Editing a nanobody against a hotdog fold thioesterase

The target was a hotdog fold thioesterase from an Actinomycetes bacterium: MSDEIKKTPRQEDGSFQLDPGHALAAFEWDVIDVEGADWAMEMEVTPKVINSSGALQGGLLATLIDMVAGTALLRGENAYKQTATSEMHVSYLEGARVGPVRALATIVRRGGRSAVVRVDVYDHGADDLHVATSMLTFAARR

The starting binder was a nanobody, numbered sequentially like the target: QVQLVESGGGLVQAEGSLRLSCLVSGDVKNVLSMGWYRQAPGKQREFVARIFSTGSTNYADSVRGRFTISKDNSKKTLYLQMGSLQPEDTAVYYCRLGSFGTYWGQGTQVTVSS

In silico complex, binder last:
């Protein structure tokens, strides 16, 4: 038999990182501190995350937006215990081609069982070009 | 409980070298990055270097080419190899772990004399 039966890939021991098999493990992103934002993350624009035109793929940008917004609600004194995105509206304004992109969350409303978060995204490597603006609503529990 | 403990700081002559270590204890999931920051007296804490979960690295311009960040997953330890040290590198160096939040160590003093 010319083909070997392939074993399920061994997951790397992730003592300092995400499980290597997790889709998000390929992202090069981090939490950052930005004046004026309630929460912020940045993400490198690399060949692994661009579309055929060389810009950060829109779906992956939406993933960053959702992550920064949801994480913003789970931290701090008034953190919710659980959140789930109920709606996300993203307006893609420009292609993000240089990076790192910086996604800045502003909590618009902390309700008893819901929250509203605005996220704006800038291409820091391209003079903070405004590449996306978004509004998200969450179902939330305290 | 997650704890970060730095070691390896001390007094060194200009042009000397030091290796900082940061031991991570506790169960930390979803590590995005680990890094080093430093704070000189009277200044704000500033970025030095970081290593992402992918292994890719970033360096502040002031240390690029002189410092090397690395990690050893089996020892749960982050390293900063500092070479060609100058008096302006004198600071308290802090280990940081990014995991959809931030953990900081207590810091280790590095003093570079002329």
């Amino acid at each position: 038999m010319s083909d070997e039966i392939k074993k399920t890939p061994r997951q790397e021991d992730g003592s300092f990182q995400l499980d290597p098999g997790h889709a998000l493990a390929a992202f090069e992103w981090d939490v950052i501190d930005v004046e004026g934002a309630d929460w912020a993350m940045e993400m490198e624009v690399t060949p692994k995350v661009i579309n055929s035109s060389g810009a950060l793929q829109g779906g992956l940008l939406a993933t960053l937006i959702d992550m920064v917004a949801g994480t913003a609600l789970l931290r701090g004194e008034n953190a919710y215990k659980q959140t789930a995105t109920s709606e996300m509206h993203v307006s893609y304004l420009e292609g993000a081609r240089v990076g790192p992109v910086r996604a800045l969350a502003t909590i618009v409303r902390r309700g008893g069982r819901s929250a509203v978060v605005r996220v704006d995204v800038y291409d820091h490597g391209a003079d903070d070009l405004h590449v996306a603006t978004s509004m998200l609503t969450f179902a939330a529990r305290r | 409980q997650v704890q970060l403990v730095e070691s390896g700081g001390g007094l060194v002559q200009a042009e000397g070298s030091l290796r900082l270590s940061c031991l991570v204890s506790g169960d930390v999931k979803n590590v995005l990055s680990m890094g080093w920051y430093r704070q000189a007296p009277g200044k704000q804490r500033e970025f030095v270097a970081r290593i992402f979960s992918t292994g890719s690295t970033n360096y502040a311009d002031s240390v690029r080419g002189r410092f090397t960040i690395s990690k050893d997953n089996s020892k749960k330890t982050l390293y900063l190899q500092m070479g060609s040290l100058q008096p302006e590198d004198t600071a308290v160096y802090y280990c940081r772990l990014g995991s959809f939040g931030t953990y900081w160590g207590q810091g280790t003093q590095v003093t570079v004399s002329s």

All structures and binding outcomes here are predictions from a modelled interface, not measurements.

Trial 1 made V31I+L32Y+F52Y, after which the binder showed a large loss in predicted affinity relative to the start. In CDR1, I31 still lay against target F16, while Y32 kept leucine's contact with target W29 but lost target D30. In CDR2, Y52 gained a hydrogen bond to target E44, but binder R50 lost its salt bridge to that residue. The new hydroxyl may have competed with the arginine, although no edit was tested alone.

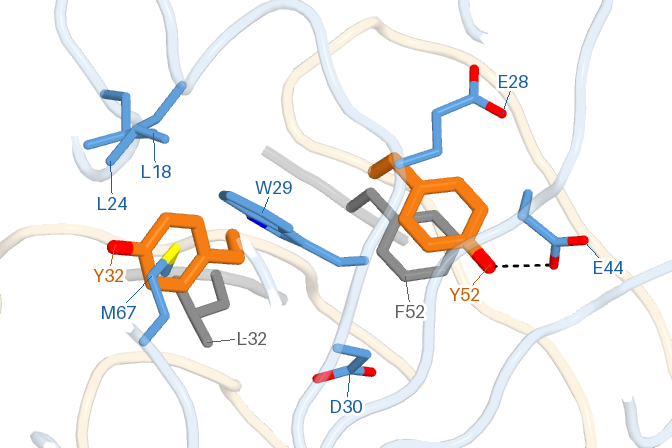
F52Y and L32Y near target W29, D30 and E44, with old side chains gray, new ones orange and target residues blue. Here and below, any dashes link polar atoms that lie close in one sampled model; a bond that most other predictions lack is treated as absent in the text.

Introduced into the starting binder in trial 2, S33Y gave a much lower predicted affinity. The CDR1 serine had hydrogen-bonded to target D30, and the tyrosine variant could not be placed reliably on the target. The ring was probably too large for the space beside the aspartate.

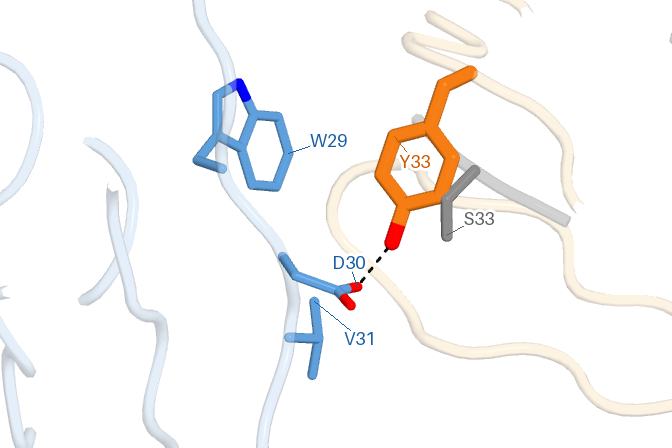
S33Y beside target W29, D30 and V31.

Trial 3, G98S, appeared to help predicted binding. Glycine in CDR3 had only grazed target D30, whereas serine hydrogen-bonded to it and rested against target V31. Binder T102 also reached target V31, though binder L32 lost target W29. A small donor facing the carboxylate plausibly explained the gain, and this design became the running best.

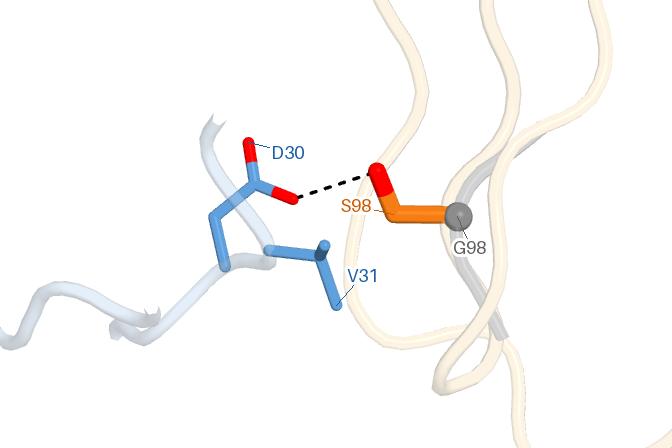
G98S beside target D30 and V31.

In trial 4, the predicted effect of M34V+S53M+S99Y was reduced target engagement relative to the running best. Binder V34 kept methionine's contact with target F16, and M53 packed against target L18 and A25 where serine had made only glancing contacts. Neither residue at binder position 99 engaged the target steadily. These contacts did not explain the loss.

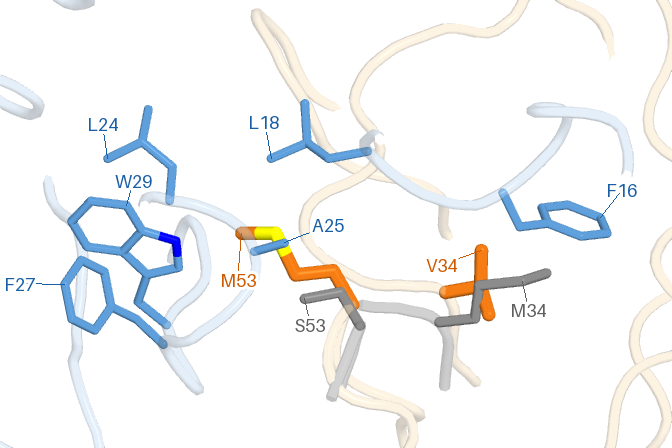
S53M and M34V near target F16, L18 and A25.

When S33H+T54Y+R96L was introduced in trial 5, the predicted complex was far weaker, and no dependable binding geometry emerged. Binder S33 and T54 had hydrogen-bonded to target D30 and E28, respectively. R96 in CDR3 had formed a salt bridge with target D30 and a hydrogen bond to the backbone of target V31. Replacing these partners of an acidic patch together was probably costly.

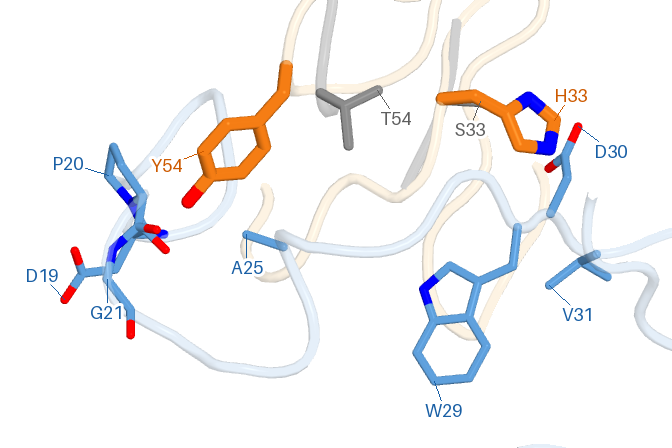
T54Y and S33H laid onto the earlier pose, near target A25, W29 and D30.

Compared with the running best, K29R+S33A+S56G in trial 6 was predicted to bind more strongly. Binder A33 packed against target D30 in place of serine's hydrogen bond, and G56 in CDR2 gave up a hydrogen bond to target E28. In CDR1, R29 brushed target S15 and F16 where lysine had no steady partner, and L32 regained target W29. Better CDR1 packing may have outweighed the lost bonds. All three edits were carried forward.

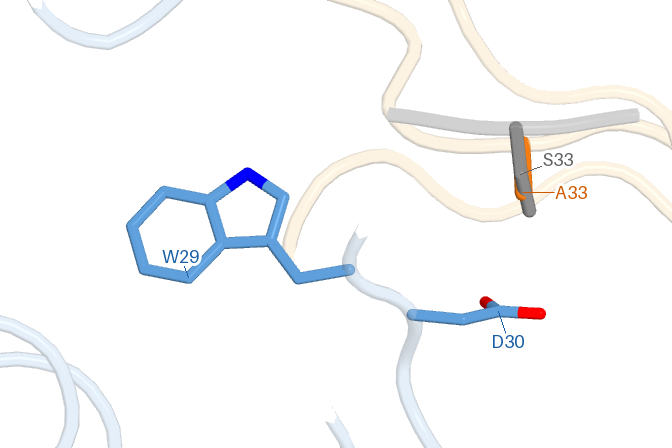
S33A beside target W29 and D30.

After L32F+F100Q+T102V in trial 7, the binder showed a gain in predicted affinity over the running best. Binder L32 had touched target W29 and D30, whereas F32 spanned target W29, V31, M41 and M67, a hydrophobic patch suited to an aromatic ring. In CDR3, F100 had covered those methionines, but Q100 only skimmed nearby residues, and V102 sat more closely against target V31 than threonine had. CDR1 seemed to have taken over the patch from CDR3. The edits were kept together, their separate contributions unknown.

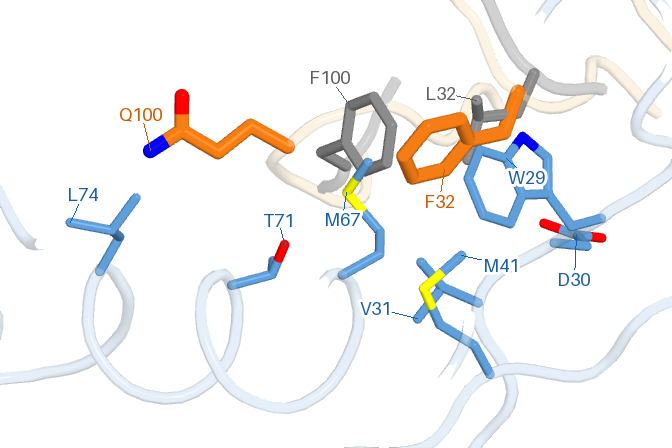
L32F and F100Q near target W29, V31, M41 and M67.

Introduced in trial 8, V31I+S98A+Q100F gave a lower predicted affinity. Binder A98 could not hydrogen-bond to target D30, and I31 lacked valine's backbone hydrogen bond with target F16. The restored F100 reached target M67, but binder F32 lost target V31 and binder V28 lost target F16. The missing bonds and looser packing could each have contributed.

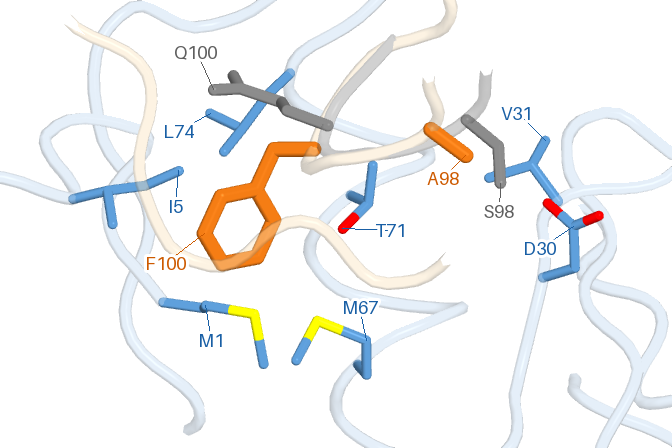
Q100F and S98A near target D30, V31 and M67.

Trial 9, G56Y+L97F+Q100Y, appeared to hurt predicted binding. Binder Y56 lay against target E28, F97 kept leucine's contact with target F16, and Y100 made a backbone hydrogen bond with target R75. Elsewhere, binder T54 gained target F27, but F32 lost target V31 and framework N73 lost its packing against target Q17. The added rings may have made contacts at the expense of better ones.

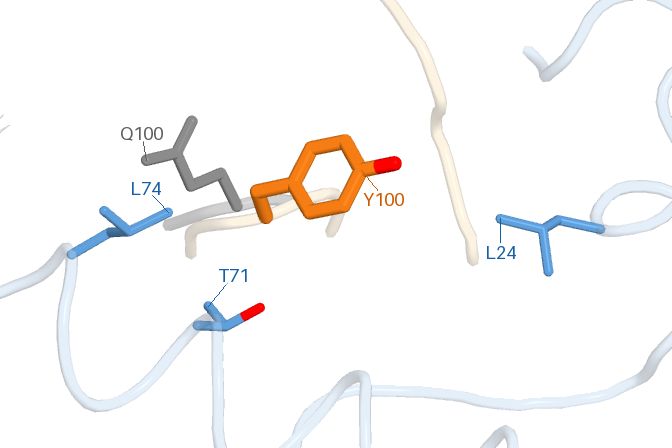
Q100Y near target L24, T71 and L74.

In trial 10, the predicted effect of N58R+R96Q+S98E was sharply reduced engagement, with no reliable placement of the binder. N58 in CDR2 had scarcely reached target E44, but binder R96 and S98 had both bonded to target D30. Removing a positive charge and adding a negative one beside that aspartate was a likely cause.

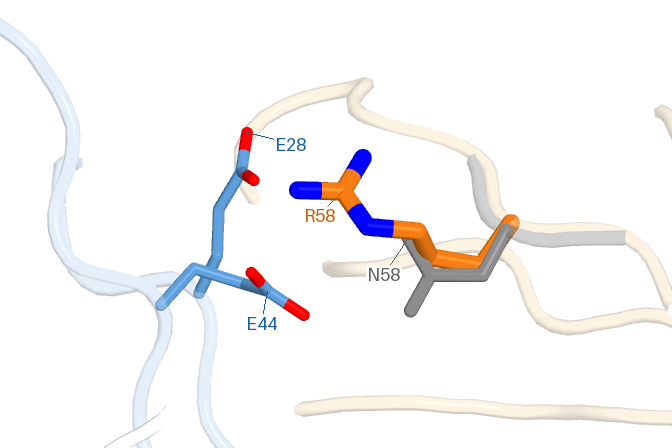
N58R laid onto the earlier pose, near target E28 and E44.

When T54A+R96S+S98N was introduced in trial 11, the modelled complex was far weaker and its geometry uncertain. The edits removed the binder hydroxyl that had bonded to target E28 and replaced both CDR3 partners of target D30. As in trials 5 and 10, the loss of binder R96 was a suspect, but it was not isolated.

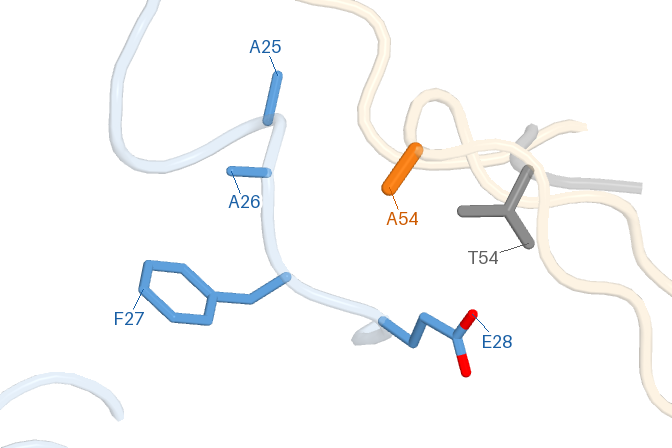
T54A beside target A26, F27 and E28.

Against the running best, A33Y in trial 12 was predicted to bind far more weakly. Binder A33 had fitted against target D30, and tyrosine again left no convincing bound arrangement. Since serine and alanine were both accommodated here, a limit on size was the simplest inference.

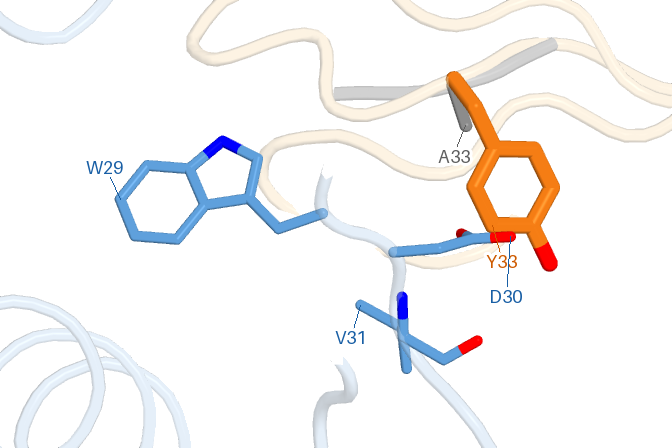
A33Y laid onto the earlier pose, beside target W29, D30 and V31.

After R29K+F32L+S98G in trial 13, the binder showed a loss in predicted affinity. Each edit restored a starting residue. Binder K29 lost arginine's contact with target G14, L32 fell back to target W29 and D30, and G98 gave up the hydrogen bond to target D30. Trial 3 suggested that losing the serine accounted for at least part of the decline.

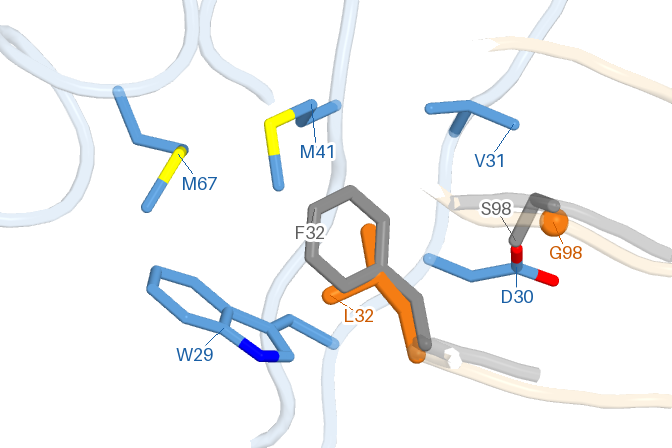
F32L and S98G near target W29, D30, M41 and M67.

Introduced in trial 14, V31R+F32W+F52L gave a severely compromised predicted affinity, and the binding mode was unresolved. Binder V31 had lain against target F16, F32 on the hydrophobic patch, and F52 across target E28, W29 and E44. A new charge, a larger ring or the loss of a flat packing surface could each have spoiled the fit.

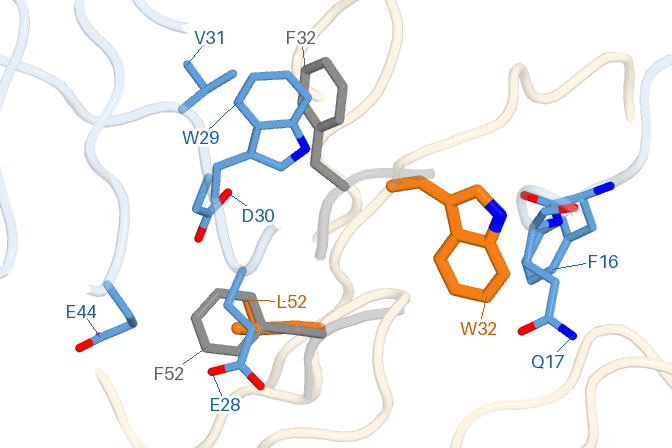
F32W and F52L laid onto the earlier pose, near target E28, W29, V31 and E44.

Trial 15, R29N+F32L+T54D, appeared to hurt predicted binding badly and yielded no trustworthy complex. Like trial 13, it removed binder R29 from target G14 and F32 from the hydrophobic patch. It also put an aspartate where binder T54 had hydrogen-bonded to target E28, so charge repulsion may have deepened the loss.

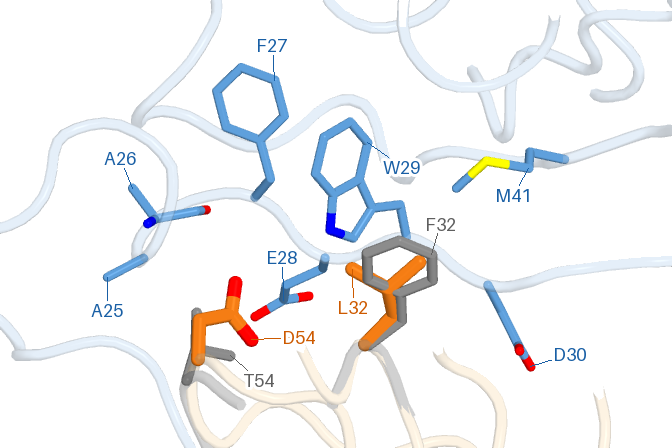
F32L and T54D laid onto the earlier pose, near target A26, E28, W29 and M41.

In trial 16, the predicted effect of F32I+G56R+S98T was greatly reduced engagement. Binder R56 formed salt bridges with target E28 and E44 that glycine could not, and T98 preserved serine's contacts. However, I32 retained only target W29, and the binder shifted, losing the contacts of its N30, V31 and N73 that had respectively packed against target L18, packed against target F16 and hydrogen-bonded to target Q17. The new charge pairs apparently could not make up for the disturbed fit.

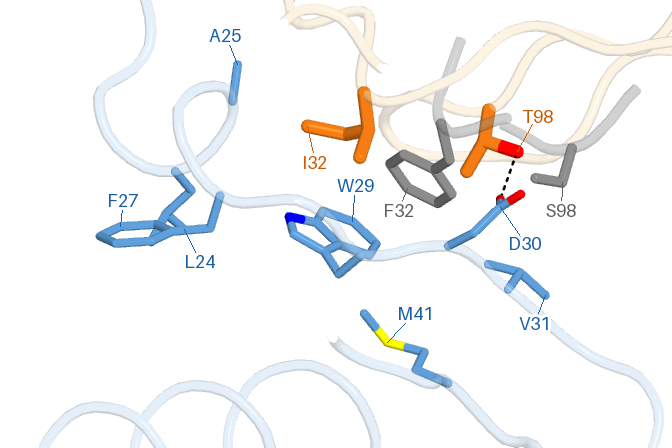
F32I and S98T near target W29, D30, V31 and M41.

The best design overall came from trial 7, carried K29R+L32F+S33A+S56G+G98S+F100Q+T102V, and was predicted with a confident interface to bind far better than the start: QVQLVESGGGLVQAEGSLRLSCLVSGDVRNVFAMGWYRQAPGKQREFVARIFSTGGTNYADSVRGRFTISKDNSKKTLYLQMGSLQPEDTAVYYCRLSSQGVYWGQGTQVTVSS

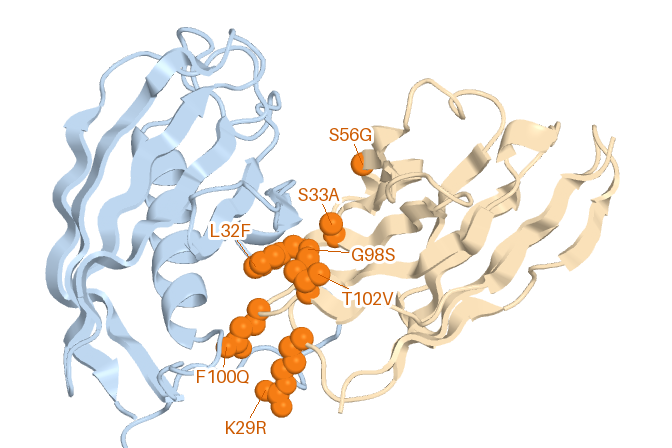
The final complex, with the target pale blue, the binder pale orange and side chains that differ from the start as orange spheres.

The predictions favored a binder that met the target's acidic residues with positive charges and small hydroxyl groups. Binder R50 paired with target D30, E42 and E44, binder R96 and S98 converged on target D30, and binder T54 bonded to target E28. Only the benefit of S98 was shown by a single edit. The predictions also favored phenylalanine at binder position 32 over target W29, V31, M41 and M67, accompanied by binder F52, Q100 and V102. Binder V24, V28, V31, M34 and L97 gave target F16 a nonpolar surround, supported by CDR1 backbone hydrogen bonds.

The clearest thing to avoid was bulk at binder position 33, where alanine or serine fitted. On the less direct evidence of combined edits, the predictions also disfavored replacing binder R96 or F32, placing acids at positions 54 or 98, and adding large side chains at 56 or 100, even when these made new contacts.